# Substitutions in an antibody Fv designed against a Planctomycetota RNA-binding protein

The target is an RNA-binding protein from a Planctomycetota bacterium.

Target sequence: MAGSNEISRRDGLTLAQAVKAAGLAETGGQGKFIIREGQIRVNGVPETKPGAQLKVGDRIAMDGEPEWIVTE

Starting Fv, with heavy (H:) and light (L:) chains each numbered sequentially: VH: QVQLQQSGAELVRPGTSVKVSCKASGYSFTDYVYQWIKQRPGQGLEWIGVIDPSDGTADYNANFKGKATLTADKSSSIVYMQLSSLTSDDSAVYFCARSFPDSPLLPAYWGQGTTLTVSS VL: DVVMTQTPLSLPVSLGDQASISCSSSQSLLGVDGNTHLHWYLQKPGQSPKLLIYKVSNRFSGVPDRFSGSGSGTYFTLKISRVEAEDLGVYFCSQTKRFPPTFGGGTKLEIK

The two are predicted to dock like this:
Amino acid sequence: MAGSNEISRRDGLTLAQAVKAAGLAETGGQGKFIIREGQIRVNGVPETKPGAQLKVGDRIAMDGEPEWIVTE
Amino acid sequence: QVQLQQSGAELVRPGTSVKVSCKASGYSFTDYVYQWIKQRPGQGLEWIGVIDPSDGTADYNANFKGKATLTADKSSSIVYMQLSSLTSDDSAVYFCARSFPDSPLLPAYWGQGTTLTVSS
Amino acid sequence: DVVMTQTPLSLPVSLGDQASISCSSSQSLLGVDGNTHLHWYLQKPGQSPKLLIYKVSNRFSGVPDRFSGSGSGTYFTLKISRVEAEDLGVYFCSQTKRFPPTFGGGTKLEIK
């Protein structure tokens, strides 16, 4: 159960990719617009750049949804 | 000054398609994103979708997926909305809007509206 | 989708009266950015909607200071301190906290 909210970084992961992979957005386009609207936190802080590169250990959150963590 | 000039009223038959245009002027077209909103008499406002003309990215309200297609022409500063498979439920006034600068989903400046009538 | 509910549906007034319009949402509009993503529009007869108030209480460019917005969480109010003839029309609240953006059903401000 604890590992079900994980997203592998692999060889690179943008915030837009992570938001879609987590199911926080249905499409990449939706992800881009909700990130720019300020609906997504990374490590507790709003991040408005869809192309922001994520690191292992980064935590992605949207209000009302489970938190996700970036892994290897 | 910000201006959004929409194309004129349309009278069309059911089952056809229509393309509504929205010409932007007074600012750098690709620095903003654009939205479309539907208003049927007595039914209020319904958000259709958004397009970013800088890269062509568009997304839609689930209720309009398959119905609306948004495109943009950077060289002419025009955004388009195509509506397909028209029915009487598509009869409405359609507005384009330019987003608020830091809020791509917040319509700030609105066009004058385009009336679409779908009649048998 | 976030449901936006406005009351009243119709608000008859005399010119010079104070008017108050309410809007509630089916979930909190407080965003992760610390802003509350609730906005107000006025649609005058025969015209397109115009932005009045964004993020609860910020007046858009050119909007008179007799318009004020307040509220938090799920309940919001637009007030007009002294209604003028140019204020008549339909007022809509809207939210941009969750995709897709949604609008309230409208409140018609009209003369008694």

All structures and binding outcomes here are computed predictions, and none has been measured.

## 1. H:D52N + H:P104G + L:L30F + L:T96I

H:Asp52 forms salt bridges with target Lys32 and Arg36 and touches Phe33 (target residues carry no prefix). H:Pro104 rests against Phe33, Arg36 and Glu37, L:Leu30 grazes Asp63, and L:Thr96 hydrogen-bonds to Glu37 and Gln39. The variant is predicted to bind far worse and cannot be placed reliably. Losing the aspartate's charge may contribute, but no substitution is isolated.

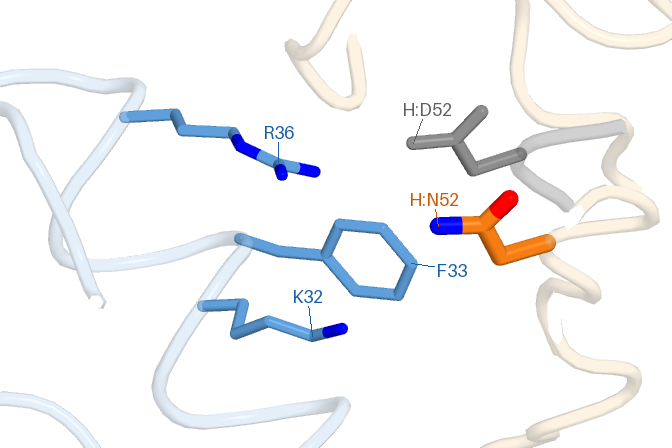
H:D52N beside Lys32, Phe33 and Arg36, with the old side chain gray, the new one orange and target residues blue. In every panel, a dashed line is a polar contact in that particular model; some don't hold up in repeat predictions, and the text doesn't count them.

## 2. H:D52Y + H:P104E + L:T96H + L:R98F

Three of the same positions change, along with L:Arg98, which touches Met62, hydrogen-bonds to the Asp63 backbone and pairs with Glu65. The predicted loss is large, and the binding mode is uncertain. Aromatic rings replace two salt-bridging residues, plausibly costing both charge pairing and fit.

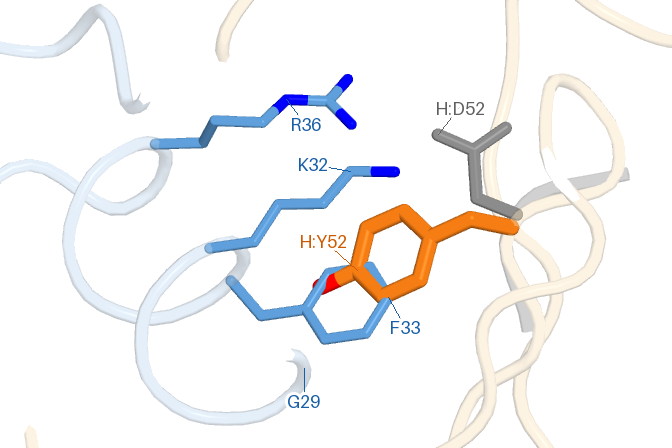
H:D52Y, overlaid on the earlier design's pose, near Lys32, Phe33 and Arg36.

## 3. L:D33M

L:Asp33, in CDR-L1, lies against Pro46. The substitution is predicted to be harmless, but brings no gain and is not kept. Methionine also reaches Gly38 and Thr48, while L:Val32 shifts from Asp63 toward Gly38 and Pro46. Extra contact here seems to add little.

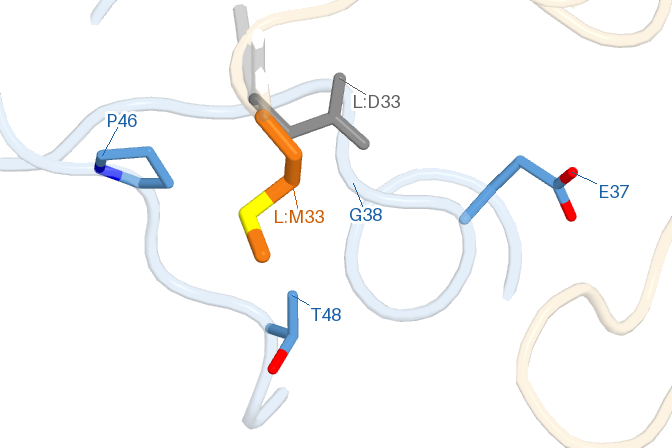
L:D33M with Gly38, Pro46 and Thr48.

## 4. H:P104H

This variant changes only the CDR-H3 proline that meets Phe33, Arg36 and Glu37. It underperforms in silico and yields no dependable complex. Proline's compact ring probably fits the target helix while restraining the loop, roles that histidine would struggle to fill.

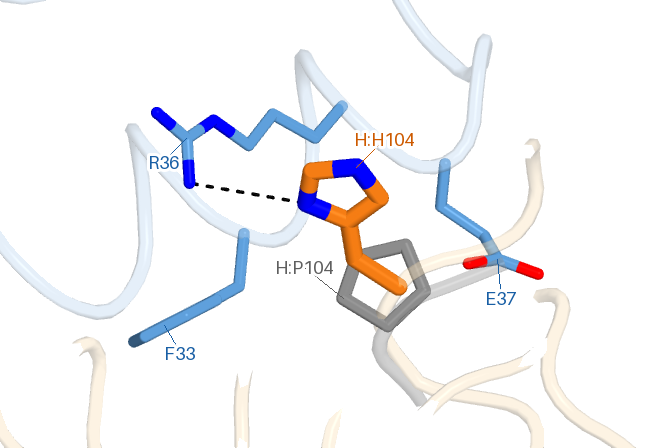
H:P104H next to Phe33, Arg36 and Glu37.

## 5. H:P104L + H:L106F + L:V32I + L:H37S

H:Pro104 is replaced together with L:Val32, which contacts Gln39, Ile40, Arg41 and Asp63, and with H:Leu106 and L:His37, which both skim Glu37. The modelled interaction gets much weaker, with no clear placement. Losing the proline is a likely contributor, given variant 4.

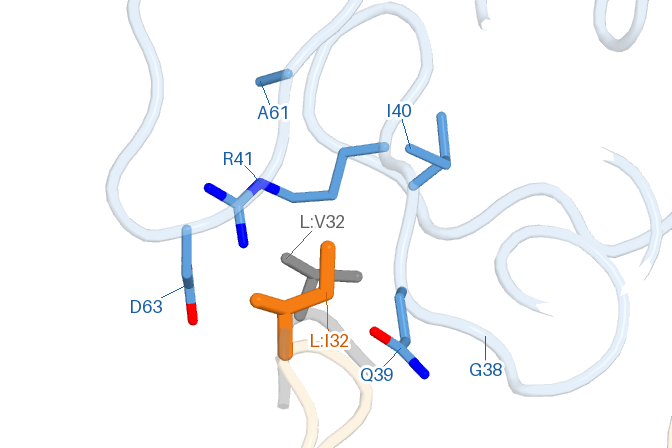
L:V32I among Gln39, Ile40, Arg41 and Asp63.

## 6. H:Y32A + H:S99N + L:V32I + L:H37Y

H:Tyr32 and H:Ser99 make no consistent target contact, whereas L:Val32 sits on the Gln39 loop and L:His37 lightly touches Glu37. Binding is predicted to be worse, and the new contacts are unresolved. The two enlarged light-chain residues may crowd the interface.

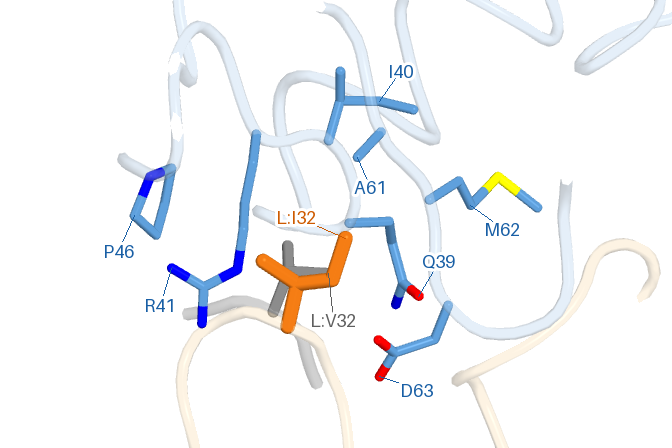
L:V32I near Gln39, Ile40, Arg41, Pro46 and Asp63.

## 7. L:H37Y

L:His37, in marginal contact with Glu37, now changes alone. The substitution is predicted to be harmful and leaves the Fv's position uncertain. Tyrosine may be too large for this site, which could also account for the loss in variant 6.

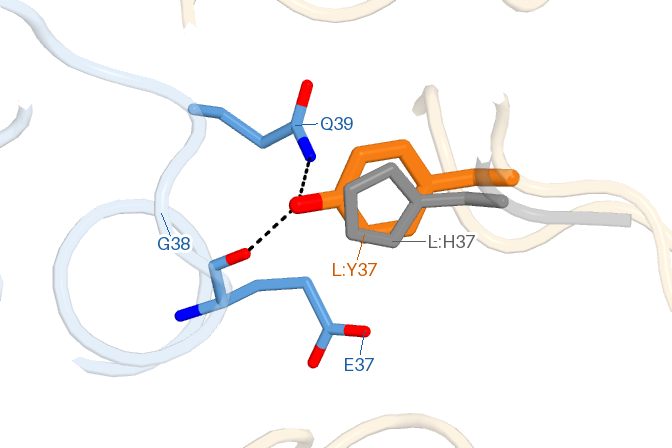
L:H37Y beside Glu37, Gly38 and Gln39.

## 8. H:D59Q

H:Asp59, in CDR-H2, hydrogen-bonds to Thr27 and the Gln30 backbone and lies against Gln30 and Phe33. The modelled interaction gets weaker. Glutamine keeps the Thr27 bond and reaches Gly29, but loses the backbone bond, perhaps because a neutral amide is a poorer acceptor than a carboxylate. Elsewhere, L:His37 replaces L:Thr96 and L:Lys97 in bonding Gln39, and L:Arg98 loses its salt bridge.

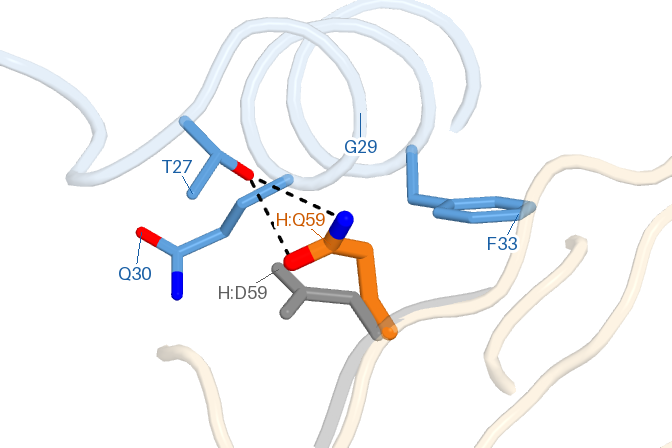
H:D59Q with Thr27, Gly29, Gln30 and Phe33.

## 9. H:V33I + H:P104N + H:L105I + L:V32I

H:Val33, H:Pro104 and H:Leu105 all touch Phe33, the H:Leu105 backbone bonds to Glu37, and L:Val32 meets the Gln39 loop. This variant underperforms by a wide margin in silico and has no trustworthy pose. Three substitutions are conservative, so suspicion falls on the proline replacement, although the others may contribute.

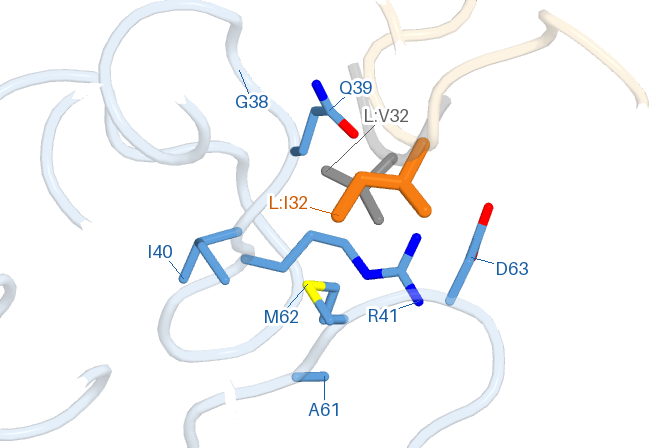
L:V32I alongside Gln39, Ile40, Arg41 and Asp63.

## 10. L:R98T

L:Arg98, in CDR-L3, engages Met62, Asp63 and Glu65. Predicted binding is about the same, and threonine is not adopted. It makes no lasting contact, L:Lys97 loses its Asp63 salt bridge, and Gln39 again switches its bonding to L:His37. These salt bridges may be worth little, or the new bond may compensate.

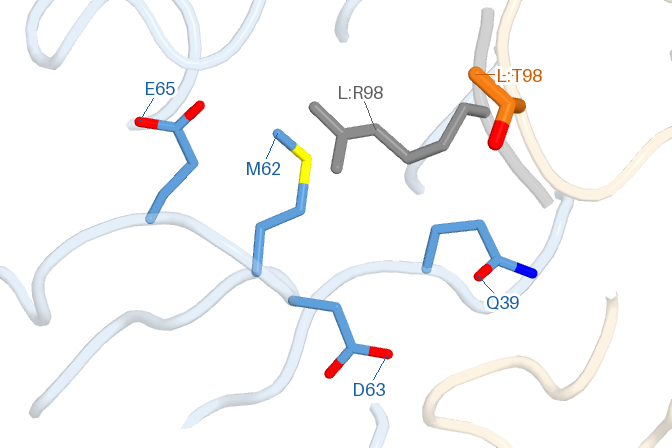
L:R98T near Met62, Asp63 and Glu65.

## 11. L:R98I

The same arginine, the partner of Glu65, becomes hydrophobic. The substitution is neutral in silico, so the starting Fv remains the best design so far. Isoleucine also loses steady contact and the Gln39 bonds rearrange similarly, but L:Lys97 keeps its salt bridge. The arginine appears dispensable.

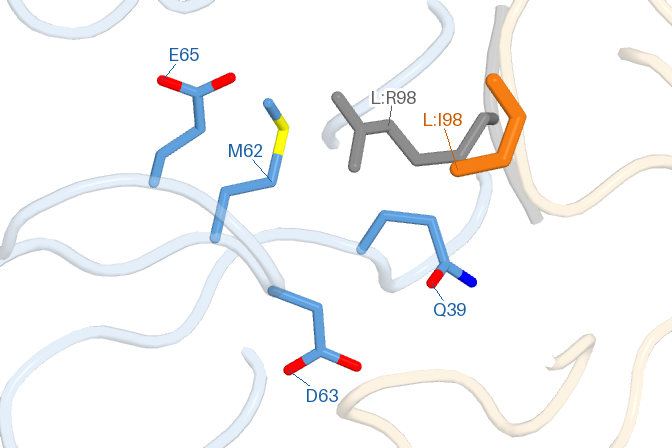
L:R98I near Met62, Asp63 and Glu65.

## 12. H:V33E

H:Val33, in CDR-H1, leans on target Phe33. The result is a predicted loss, without a well-defined complex. Placing a carboxylate against the aromatic ring probably sacrifices nonpolar contact and carries a desolvation cost.

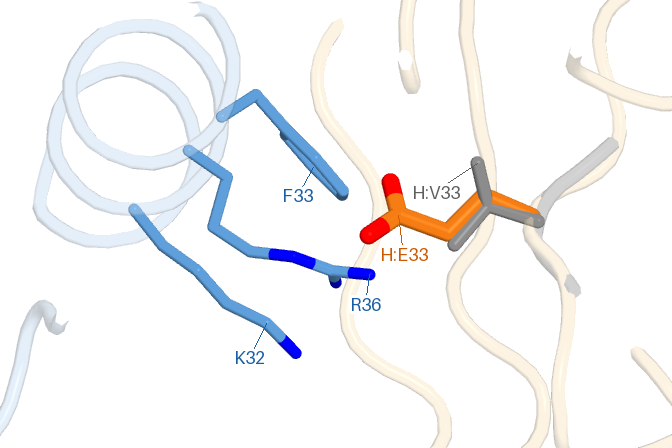
H:V33E, overlaid on the earlier design's pose, with Lys32, Phe33 and Arg36.

## 13. H:D59E

The aspartate that bonds to Thr27 and the Gln30 backbone is lengthened by one methylene. The variant is predicted to bind better and becomes the best design so far. Glutamate keeps both bonds and adds contact with Gly29, although L:Phe99 loses Ile34. Since glutamine has similar reach but underperforms in silico, the gain probably requires length and negative charge together, which would suit the amino end of the target helix.

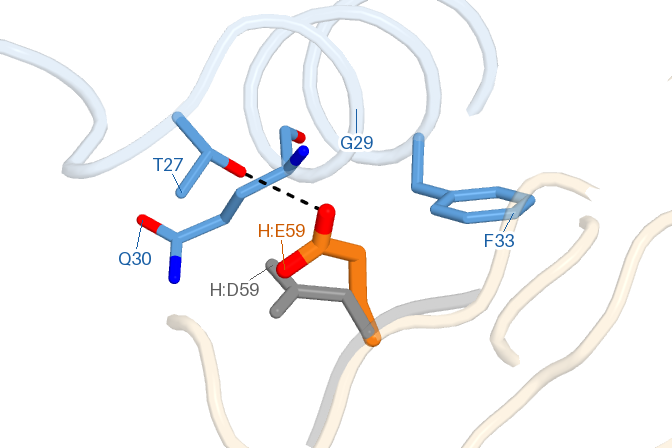
H:D59E with Thr27, Gly29, Gln30 and Phe33.

## 14. H:P101F

H:Pro101 lies in CDR-H3 without persistent target contact. Replacing it in the H:D59E design is predicted to be harmful. Phenylalanine finds no steady partner either, while H:Pro104 loses contact with Phe33 and L:Asp33 gains a backbone bond to Gly38. The effect is probably indirect, through loop shape.

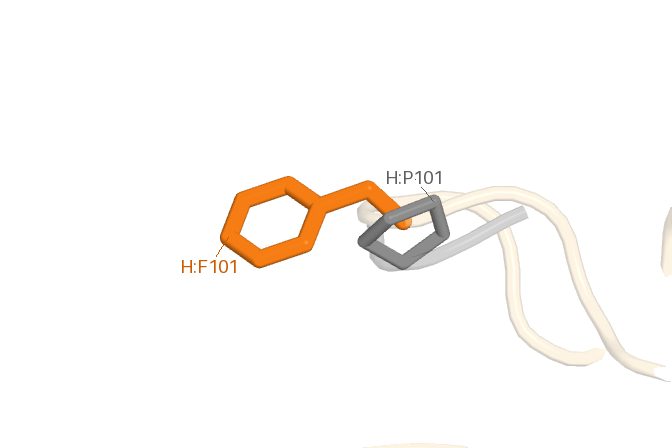
H:P101F, with no target residue close enough to draw.

## 15. L:T96N

L:Thr96, in CDR-L3, hydrogen-bonds to Glu37 and, through its backbone, to Gln39. The modelled interaction gets stronger, and the substitution is carried forward with H:D59E. Asparagine retains both bonds, H:Ser103 gains one to Glu37, and L:Asp33 loses Pro46. A better hydrogen-bond network around Glu37 may explain the gain.

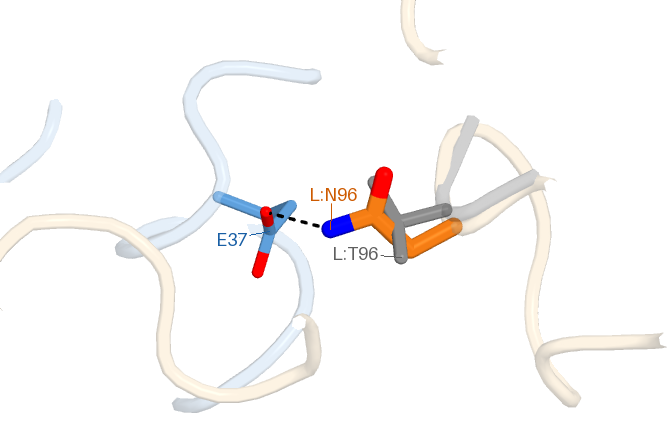
L:T96N beside Glu37.

## 16. H:Y32A + H:V33I + H:D102E + L:P100N

In the best design so far, H:Val33 only brushes Phe33 and Arg36, H:Asp102 grazes Arg36, and H:Tyr32 and L:Pro100 have no regular target contact. The variant outperforms that design in silico, and all four substitutions are kept. H:Ile33 now sits against Phe33 and Arg36, while the other three gain no contacts. Fuller packing by isoleucine is a plausible cause, but no variant isolates it.

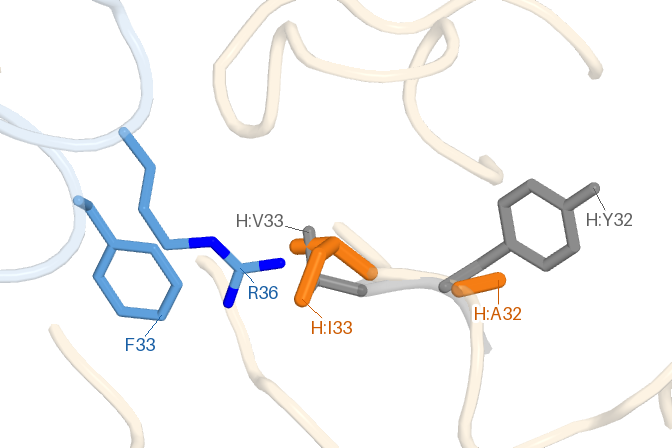
H:V33I and H:Y32A with Phe33 and Arg36.

## 17. H:D52T + H:E102H + L:K97R + L:R98I

H:Asp52 still bridges Lys32 and Arg36, H:Glu102 skims Arg36, L:Lys97 pairs with Asp63, and L:Arg98 bonds to the Asp63 backbone. A large predicted loss follows, and the variant is dropped. H:Thr52, H:His102 and L:Arg97 make only glancing contacts, L:Ile98 makes no steady one, and H:Asp55 also loses its Lys32 salt bridge. Because L:R98I alone was neutral earlier, lost charge pairing around Lys32 and Arg36 is a likelier cause.

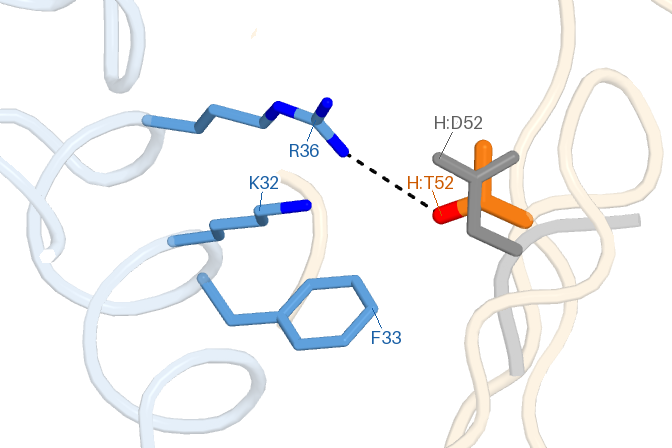
H:D52T beside Lys32, Phe33 and Arg36.

## The resulting design and what the target favors

The overall best is variant 16, which carries H:Y32A + H:V33I + H:D59E + H:D102E + L:T96N + L:P100N. It is predicted to bind far better than the starting Fv, with a confidently modelled interface.

Final sequence: VH: QVQLQQSGAELVRPGTSVKVSCKASGYSFTDAIYQWIKQRPGQGLEWIGVIDPSDGTAEYNANFKGKATLTADKSSSIVYMQLSSLTSDDSAVYFCARSFPESPLLPAYWGQGTTLTVSS VL: DVVMTQTPLSLPVSLGDQASISCSSSQSLLGVDGNTHLHWYLQKPGQSPKLLIYKVSNRFSGVPDRFSGSGSGTYFTLKISRVEAEDLGVYFCSQNKRFNPTFGGGTKLEIK

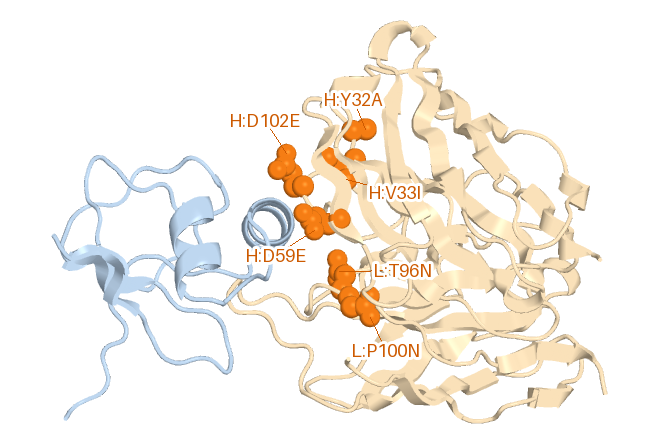
The final complex, with the target pale blue, the binder pale orange and side chains that differ from the start as orange spheres.

The predictions favor a compact, largely nonpolar surface around target Phe33, formed by H:Ile33, H:Val50, H:Thr57, H:Pro104 and H:Leu105. Acids border it: H:Asp52 pairs with Lys32 and Arg36, H:Asp55 pairs with Lys32, and H:Glu59 bonds to Thr27 and the Gln30 backbone. Target Glu37 is met by small, neutral hydrogen-bond donors, L:Asn96 and H:Ser103, while L:Val32 and L:His37 engage the Gln39 loop.

The predictions disfavor bulky replacements for H:Pro101 or H:Pro104, an acid at H:33, glutamine at H:59 and tyrosine at L:37. Every variant lacking H:Asp52 shows a large predicted loss, and every one with L:V32I underperforms in silico, although neither position is changed alone. L:33 and L:98 tolerate the single substitutions tried, without predicted gain.